The target is a DUF6593 domain-containing protein from Boletales.

Target sequence: MTPLVDSAVTLVNPTPPTPYFLSNTILKDAVIYAHPAIPLYKVTSDSKQIRISDGSTPGRTIAVLRRRELLPNTVSFTQRDGRSQISVQKWLRKTKLPGEFTGYILQTRYGPYVWKSVSRHRQKVYANHDPNTPIASFYLHQTLSHGTPAFFLDSGAEPLRDDLVVAYLIQRHRIMMEDKALKLFAGLPTN

Starting binder sequence: MKKFKVEVDEDDDIIIELGPATKFKLPPDPDGDDLEVKLTHPTDDKFITVVVQSESKGWWVNIFIGEDGSLPEEIHTVYVEKK

Modelled complex:
């Protein structure tokens, strides 16, 4: 069924992007909320894995990120393809973008999307066919969800929310580890 | 209920009015990137967080109001066009 709304024209009252809030940046016991205080995802971790569950009680596992000693980390989505594990480097594949930006191709359940590092702490996701209008915006320097959103999703991106949240958590963790490594290399105090 | 008036002036500065005596002027990012600003009312224990998301024809201006350390109590979002 084809929508009757002209997608090339901004509506008089367009739907604003939806903000989401992160309880803390420690991915050991974190919650992602929708306004006003609806828990949507719970994040738990140990030395071997990070588990992302929905907000129900008890939470249902959505995805598992596994750390492997001698092999690349993997991600699996519990309700997809029989829990097939995919290398993180394949699922969120680093690439070069026009203008020498670092980016990633994110392999969602609906096909590939472009994750662009606009800056170190500001990341945006685009559909392949529209490189100018982000479907998601992530703010990775946010430490807590104390009235400051962790990310926004366009209304059209809601079917991708699980993929985007998992990608967000992977990227947040990567940047945190890079920051620690840079401070140690430069001889600066680590906080 | 408070009314939020958001507009853009001739210099592309975003003007936010939060009531009769409270007015903020936020210049957009010179490179067209998003803007994130935390504001505090001098006599109030509430925080006002503003996130401006740039797009091709204008900006989404998101205003979050709440106590420090808490999820927002109030969210107000307005789209404003350039010029």
């Amino acid at each position: 069924m084809t929508p009757l709304v002209d997608s090339a024209v901004t509506l008089v009252n367009p739907t604003p992007p939806t903000p989401y809030f992160l309880s803390n940046t420690i991915l050991k016991d974190a919650v992602i909320y929708a306004h006003p205080a609806i828990p949507l995802y719970k994040v738990t971790s140990d030395s071997k894995q990070i588990r992302i569950s929905d907000g129900s009680t008890p939470g249902r596992t959505i995805a598992v990120l596994r750390r492997r000693e001698l092999l690349p980390n993997t991600v699996s989505f519990t309700q997809r393809d029989g829990r097939s594990q995919i290398s993180v480097q394949k699922w969120l594949r680093k690439t070069k973008l026009p203008g020498e930006f670092t980016g990633y191709i994110l392999q969602t359940r609906y096909g590939p999307y472009v994750w662009k590092s606009v800056s170190r702490h500001r990341q945006k996701v685009y559909a392949n066919h529209d490189p100018n209008t982000p479907i998601a915006s992530f703010y990775l320097h946010q430490t807590l969800s104390h009235g400051t959103p962790a990310f926004f999703l366009d209304s059209g991106a809601e079917p991708l929310r699980d993929d985007l949240v998992v990608a967000y958590l992977i990227q947040r963790h990567r940047i945190m580890m890079e920051d620690k490594a840079l401070k140690l290399f430069a001889g600066l105090p680590t906080n | 209920m408070k009314k939020f008036k958001v507009e853009v002036d001739e210099d592309d500065d975003i003007i936010i009015e939060l009531g009769p005596a409270t007015k903020f002027k936020l210049p957009p990012d010179p490179d067209g990137d998003d803007l994130e600003v935390k504001l505090t009312h001098p006599t109030d224990d509430k925080f006002i967080t503003v996130v401006v998301q740039s797009e091709s024809k204008g900006w989404w201006v998101n205003i979050f109001i709440g106590e420090d350390g808490s999820l927002p109590e109030e969210i107000h979002t307005v789209y404003v066009e350039k010029k």

All structures and effects on binding described here are a model's predictions, not measurements.

Q: Is F64A harmful or helpful?

A: Harmful, the prediction suggests. The binder's Phe64, on a strand, lies against the target's Pro19, Phe21, Pro149 and Phe152. Alanine cannot reach these rings and only grazes target Gly147. New contacts elsewhere, including binder Ile75 against target Pro19, apparently do not compensate. Phe64 stays.

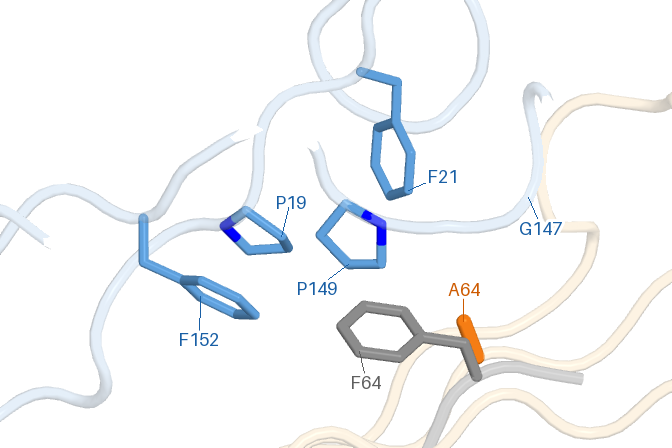
F64A near target Pro19, Phe21, Pro149 and Phe152, with the old side chain gray, the new one orange and target residues blue. Throughout, dashed lines are the polar contacts of just the one model drawn; the text follows the consensus of the predictions, so the two can differ.

Q: What does E36F do to the strength of the complex?

A: It is predicted to weaken it greatly. The binder's Glu36, a strand residue, hydrogen bonds to target His141. With phenylalanine, the model finds no reliable binding arrangement. A large, rigid ring may not fit here, though there are no dependable contacts to confirm that. The mutation is dropped.

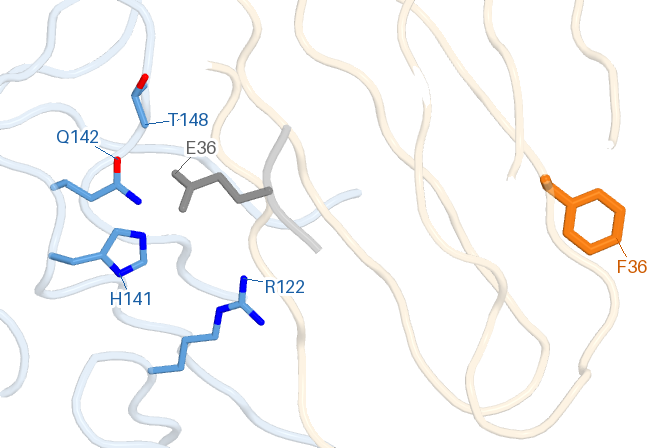
E36F laid onto the parent's pose, near target Arg122, His141, Gln142 and Thr148.

Q: What impact does D34F have on binding strength?

A: Predicted strength is essentially unaffected. The binder's loop residue Asp34 forms a salt bridge with target Lys124 and hydrogen bonds to Tyr139. Phenylalanine gives these up but rests against target Arg122, Tyr139 and His141, keeping the backbone hydrogen bond to Arg122. Meanwhile, binder Asp33 switches its salt bridge from Arg122 to Lys124. Packing seems to offset the lost polar bonds, and the parent sequence keeps Asp34.

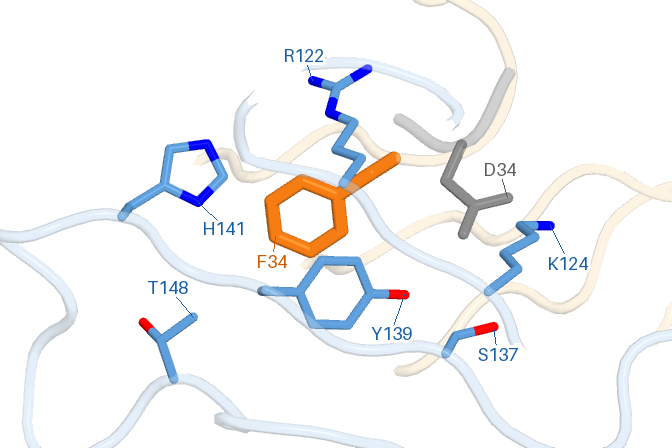
D34F near target Arg122, Lys124, Tyr139 and His141.

Q: How does binding come through L71H?

A: It is predicted to weaken sharply. From a binder loop, Leu71 nestles against the target's Phe21, Tyr33 and Ala37. The histidine variant cannot be placed on the target with confidence, probably because a polar ring is a poor match for this hydrophobic patch. Leu71 is retained.

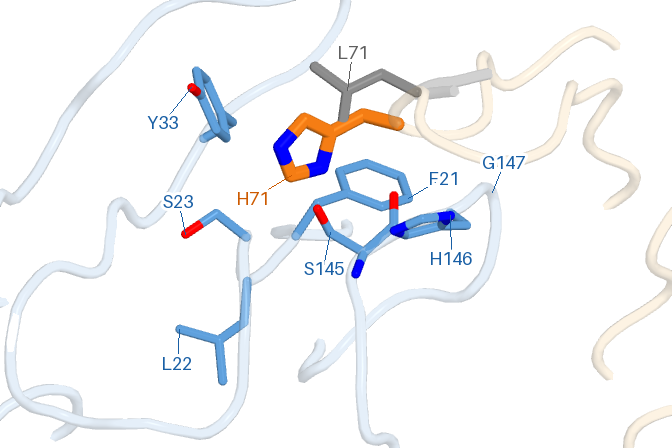
L71H laid onto the parent's pose, near target Phe21, Tyr33 and His146.

Q: Is the E55R variant a stronger binder than the parent sequence?

A: Yes, it is predicted to be stronger. The binder's Glu55, on a strand, has no lasting contact with the target, whereas the longer arginine reaches target Pro134. Binder Pro72 loses its packing against target Gly147. The added reach may explain the gain, as may placing a positive charge in the vicinity of target Asp154. E55R joins the parent sequence.

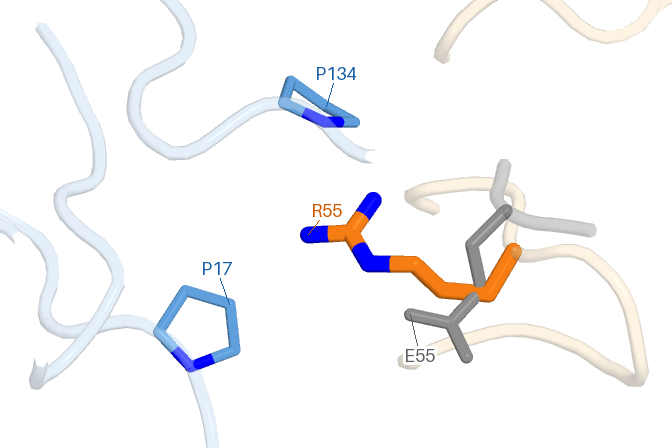
E55R near target Pro17 and Pro134.

Q: What is the expected affinity change for the Q53L variant?

A: None to speak of is expected. On the same binder strand, Gln53 lies against target Phe152. Leucine suits that nonpolar contact and adds Pro17, while binder Arg55 gains a salt bridge to target Asp154. However, binder Ser70 loses its backbone hydrogen bond to target Gly147, and binder Ile75 leaves target Phe21. The changes appear to cancel, and Gln53 stays.

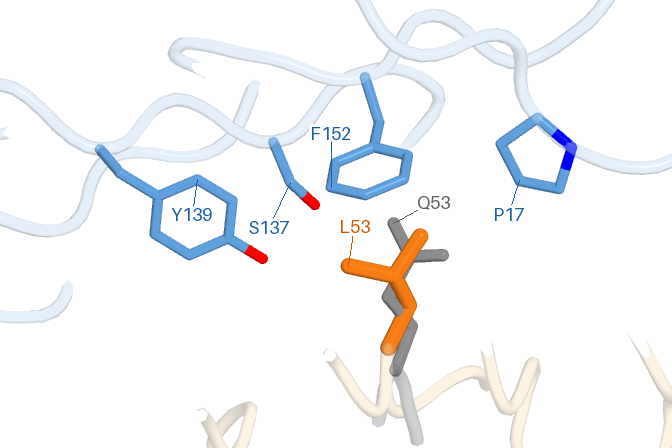
Q53L near target Pro17 and Phe152.

Q: Is Q53R harmful or helpful?

A: Harmful, according to the model. Arginine keeps glutamine's contact with target Phe152 and adds packing against Pro17, a hydrogen bond to Ser137 and a salt bridge to Asp154. Binder Arg55 also pairs with Asp154. These contacts do not explain the decline, although two nearby arginines might repel each other. The variant is set aside.

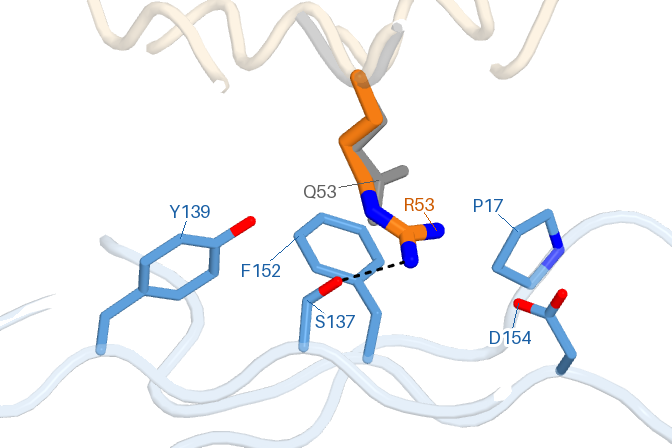
Q53R near target Pro17, Ser137, Phe152 and Asp154.

Q: What does T49A do to the strength of the complex?

A: Nothing notable is predicted. The binder's strand residue Thr49 only brushes target Gly147 and Thr148, and alanine still brushes Gly147. Small gains elsewhere, such as binder Phe47 against that glycine, bring no overall benefit. Threonine seems to contribute little at this stage, but it remains in the parent sequence.

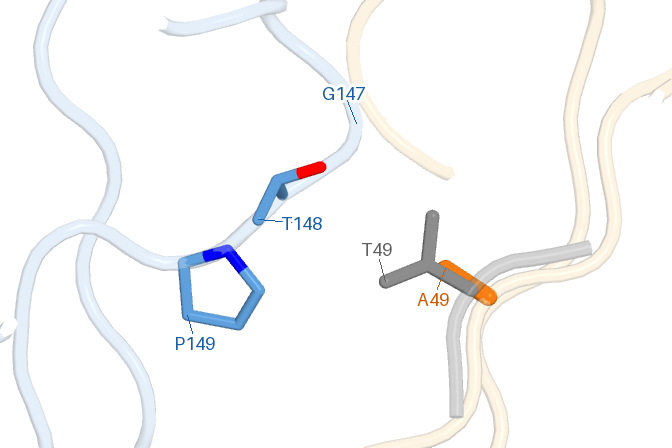
T49A near target Gly147, Thr148 and Pro149.

Q: What impact does E36Q have on binding strength?

A: Computed binding strength is about the same. In the current parent, binder Glu36 is only in glancing contact with target Arg122 and His141. Glutamine, similar in size but neutral, grazes target Tyr139 and Thr148 instead. Binder Asp34 loses its backbone hydrogen bond to Arg122, while binder Arg55 pairs with target Asp154. The charge at position 36 looks dispensable, though E36Q is not adopted.

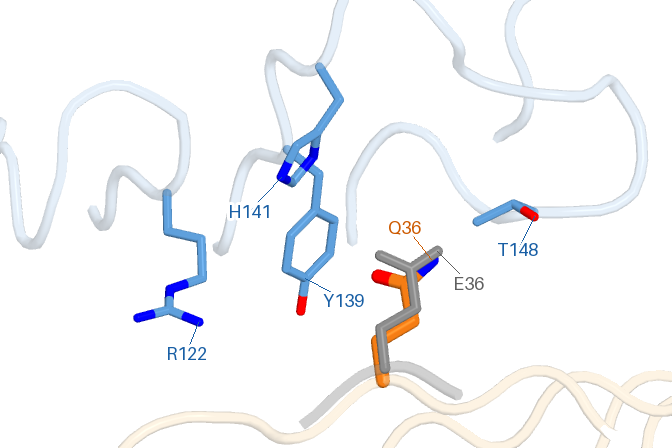
E36Q near target Arg122, Tyr139, His141 and Thr148.

Q: How does binding come through V51W?

A: It weakens in the prediction. The binder's Val51, on a strand, sits against target Pro149 and Phe152. Tryptophan keeps those contacts and extends to Tyr139 and Thr148. Touching more of the target does not help here, perhaps because the bulky ring keeps the surfaces from settling together. Val51 stays.

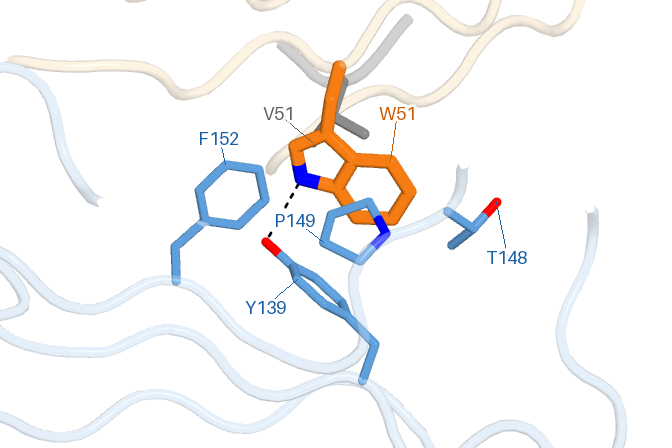
V51W near target Tyr139, Thr148, Pro149 and Phe152.

Q: Is the F64N variant a stronger binder than the parent sequence?

A: Yes, the model favors it. Asparagine gives up phenylalanine's contacts with target Pro19, Phe21 and Phe152, keeping only Pro149. Elsewhere, binder Glu36 gains a salt bridge to target Arg122, binder Thr49 meets target Thr148, and binder Val51 meets target Tyr139.

A medium-sized side chain may let the neighboring strands settle better while still reaching Pro149, which alanine does not. Smaller is therefore not simply better, although alanine was tested before Arg55 was present. F64N is carried forward alongside E55R.

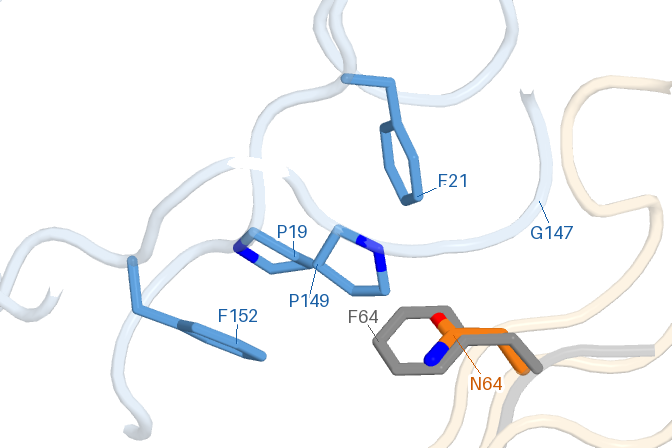
F64N near target Pro19, Phe21, Pro149 and Phe152.

Q: What is the expected affinity change for the V51G variant?

A: A large decrease is expected. Binder Val51 now touches target Tyr139, Pro149 and Phe152, and glycine holds none of them. Binder Asp34 and Glu36 also lose their bonds to target Arg122, and Asp34 its salt bridge to Lys124, despite a new bridge from binder Asp29 to Arg122. Removing the side chain likely leaves a gap and loosens the strand. The mutation is discarded.

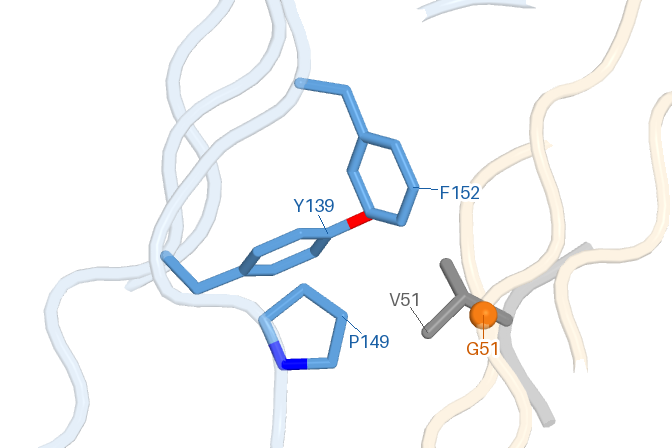
V51G near target Tyr139, Pro149 and Phe152.

Q: Is D31N harmful or helpful?

A: Neither, by prediction. Position 31 lies in a binder loop, where neither aspartate nor asparagine makes steady contact with the target. Removing a charge there presumably costs little, and the parent sequence is unchanged.

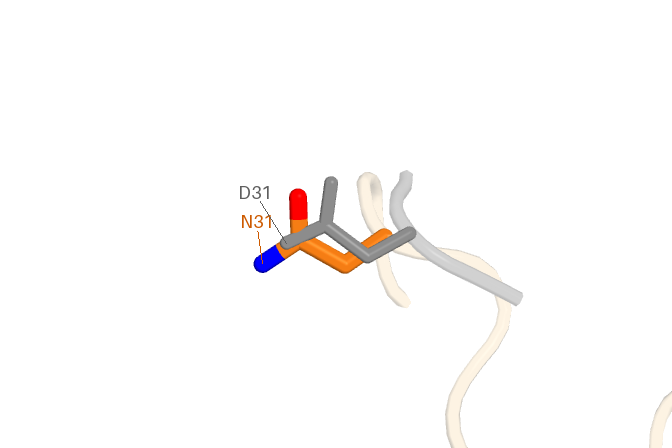
D31N, with no target residue close enough to be drawn.

Q: What does E36I do to the strength of the complex?

A: The model shows nothing notable. Binder Glu36 now has a salt bridge to target Arg122, packing against Tyr139 and a hydrogen bond to His141. Isoleucine loses the polar bonds but lies against Arg122 and Tyr139. Since glutamine is also tolerated, the earlier drop with phenylalanine more likely reflects its size or shape than the missing charge. Glu36 stays.

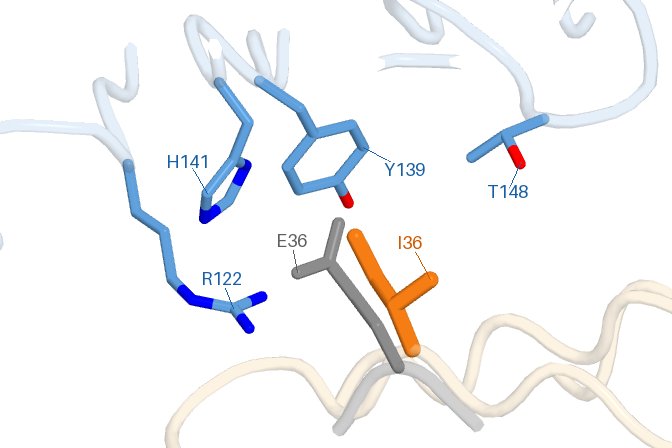
E36I near target Arg122, Tyr139 and His141.

Q: What impact does D44T have on binding strength?

A: Predicted strength hardly moves. The binder's loop residue Asp44 has no stable contact with the target, and threonine creates none, so there seems little to gain or lose. It is not carried forward.

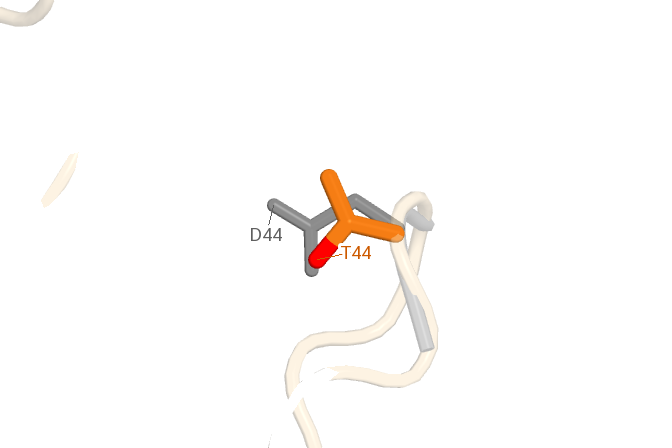
D44T, with no target residue near enough to show.

Q: How does binding come through V51P?

A: It is predicted to be much weaker. With proline replacing the binder valine that meets target Tyr139, Pro149 and Phe152, no convincing complex emerges. Proline lacks the backbone NH used in strand pairing and probably distorts this part of the binder. Val51 is kept.

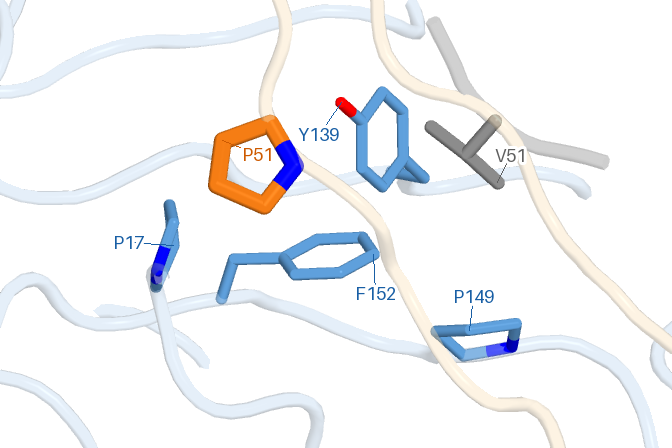
V51P laid onto the parent's pose, near target Tyr139, Pro149 and Phe152.

Q: Is the Y79F variant a stronger binder than the parent sequence?

A: No, it is predicted to be equivalent. The binder's Tyr79 sits on a strand without steady target contact, as does phenylalanine in its place. The hydroxyl appears unimportant to the interface, and the parent sequence stands.

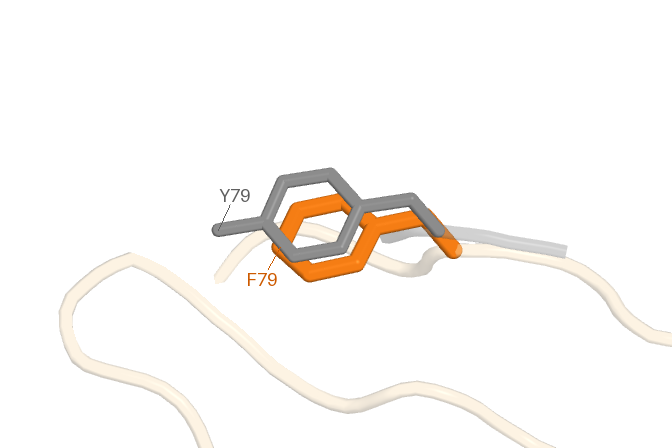
Y79F, with no target residue close enough to appear.

The best design overall carries E55R and F64N and is predicted to bind far better than the starting binder.

Final binder sequence: MKKFKVEVDEDDDIIIELGPATKFKLPPDPDGDDLEVKLTHPTDDKFITVVVQSRSKGWWVNINIGEDGSLPEEIHTVYVEKK

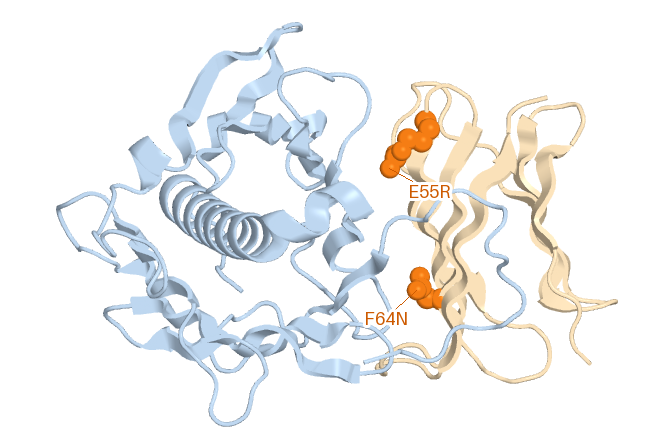
The final complex, with the target pale blue, the binder pale orange and the side chains that differ from the start as orange spheres.

For this target, the predictions favor well-fitted nonpolar side chains against its prolines and aromatic rings. Binder position 51 suits a compact, strand-friendly valine against target Tyr139, Pro149 and Phe152, and position 71 suits a hydrophobic leucine against target Phe21, Tyr33 and Ala37. Binder Trp60 covers target Pro14 through Pro17, and the binder backbone at Gly69 and Ser70 hydrogen bonds to target His146 and Gly147, though these binder positions are untested.

The predictions also favor a long, positive arginine at binder position 55, which in the final design meets target Pro134 and Asp154, and a medium-sized asparagine at 64, beside target Pro149. Binder Asp33, Asp34 and Glu36 complement the positive patch at target Arg122 and Lys124, but the charge at either 34 or 36 can be exchanged for suitable packing.

The choices to avoid in the binder, by these predictions, are glycine, proline or tryptophan at 51, histidine at 71, phenylalanine at 36, alanine at 64, and arginine at 53 alongside Arg55. Throughout, fit appears to matter more than the sheer amount of contact.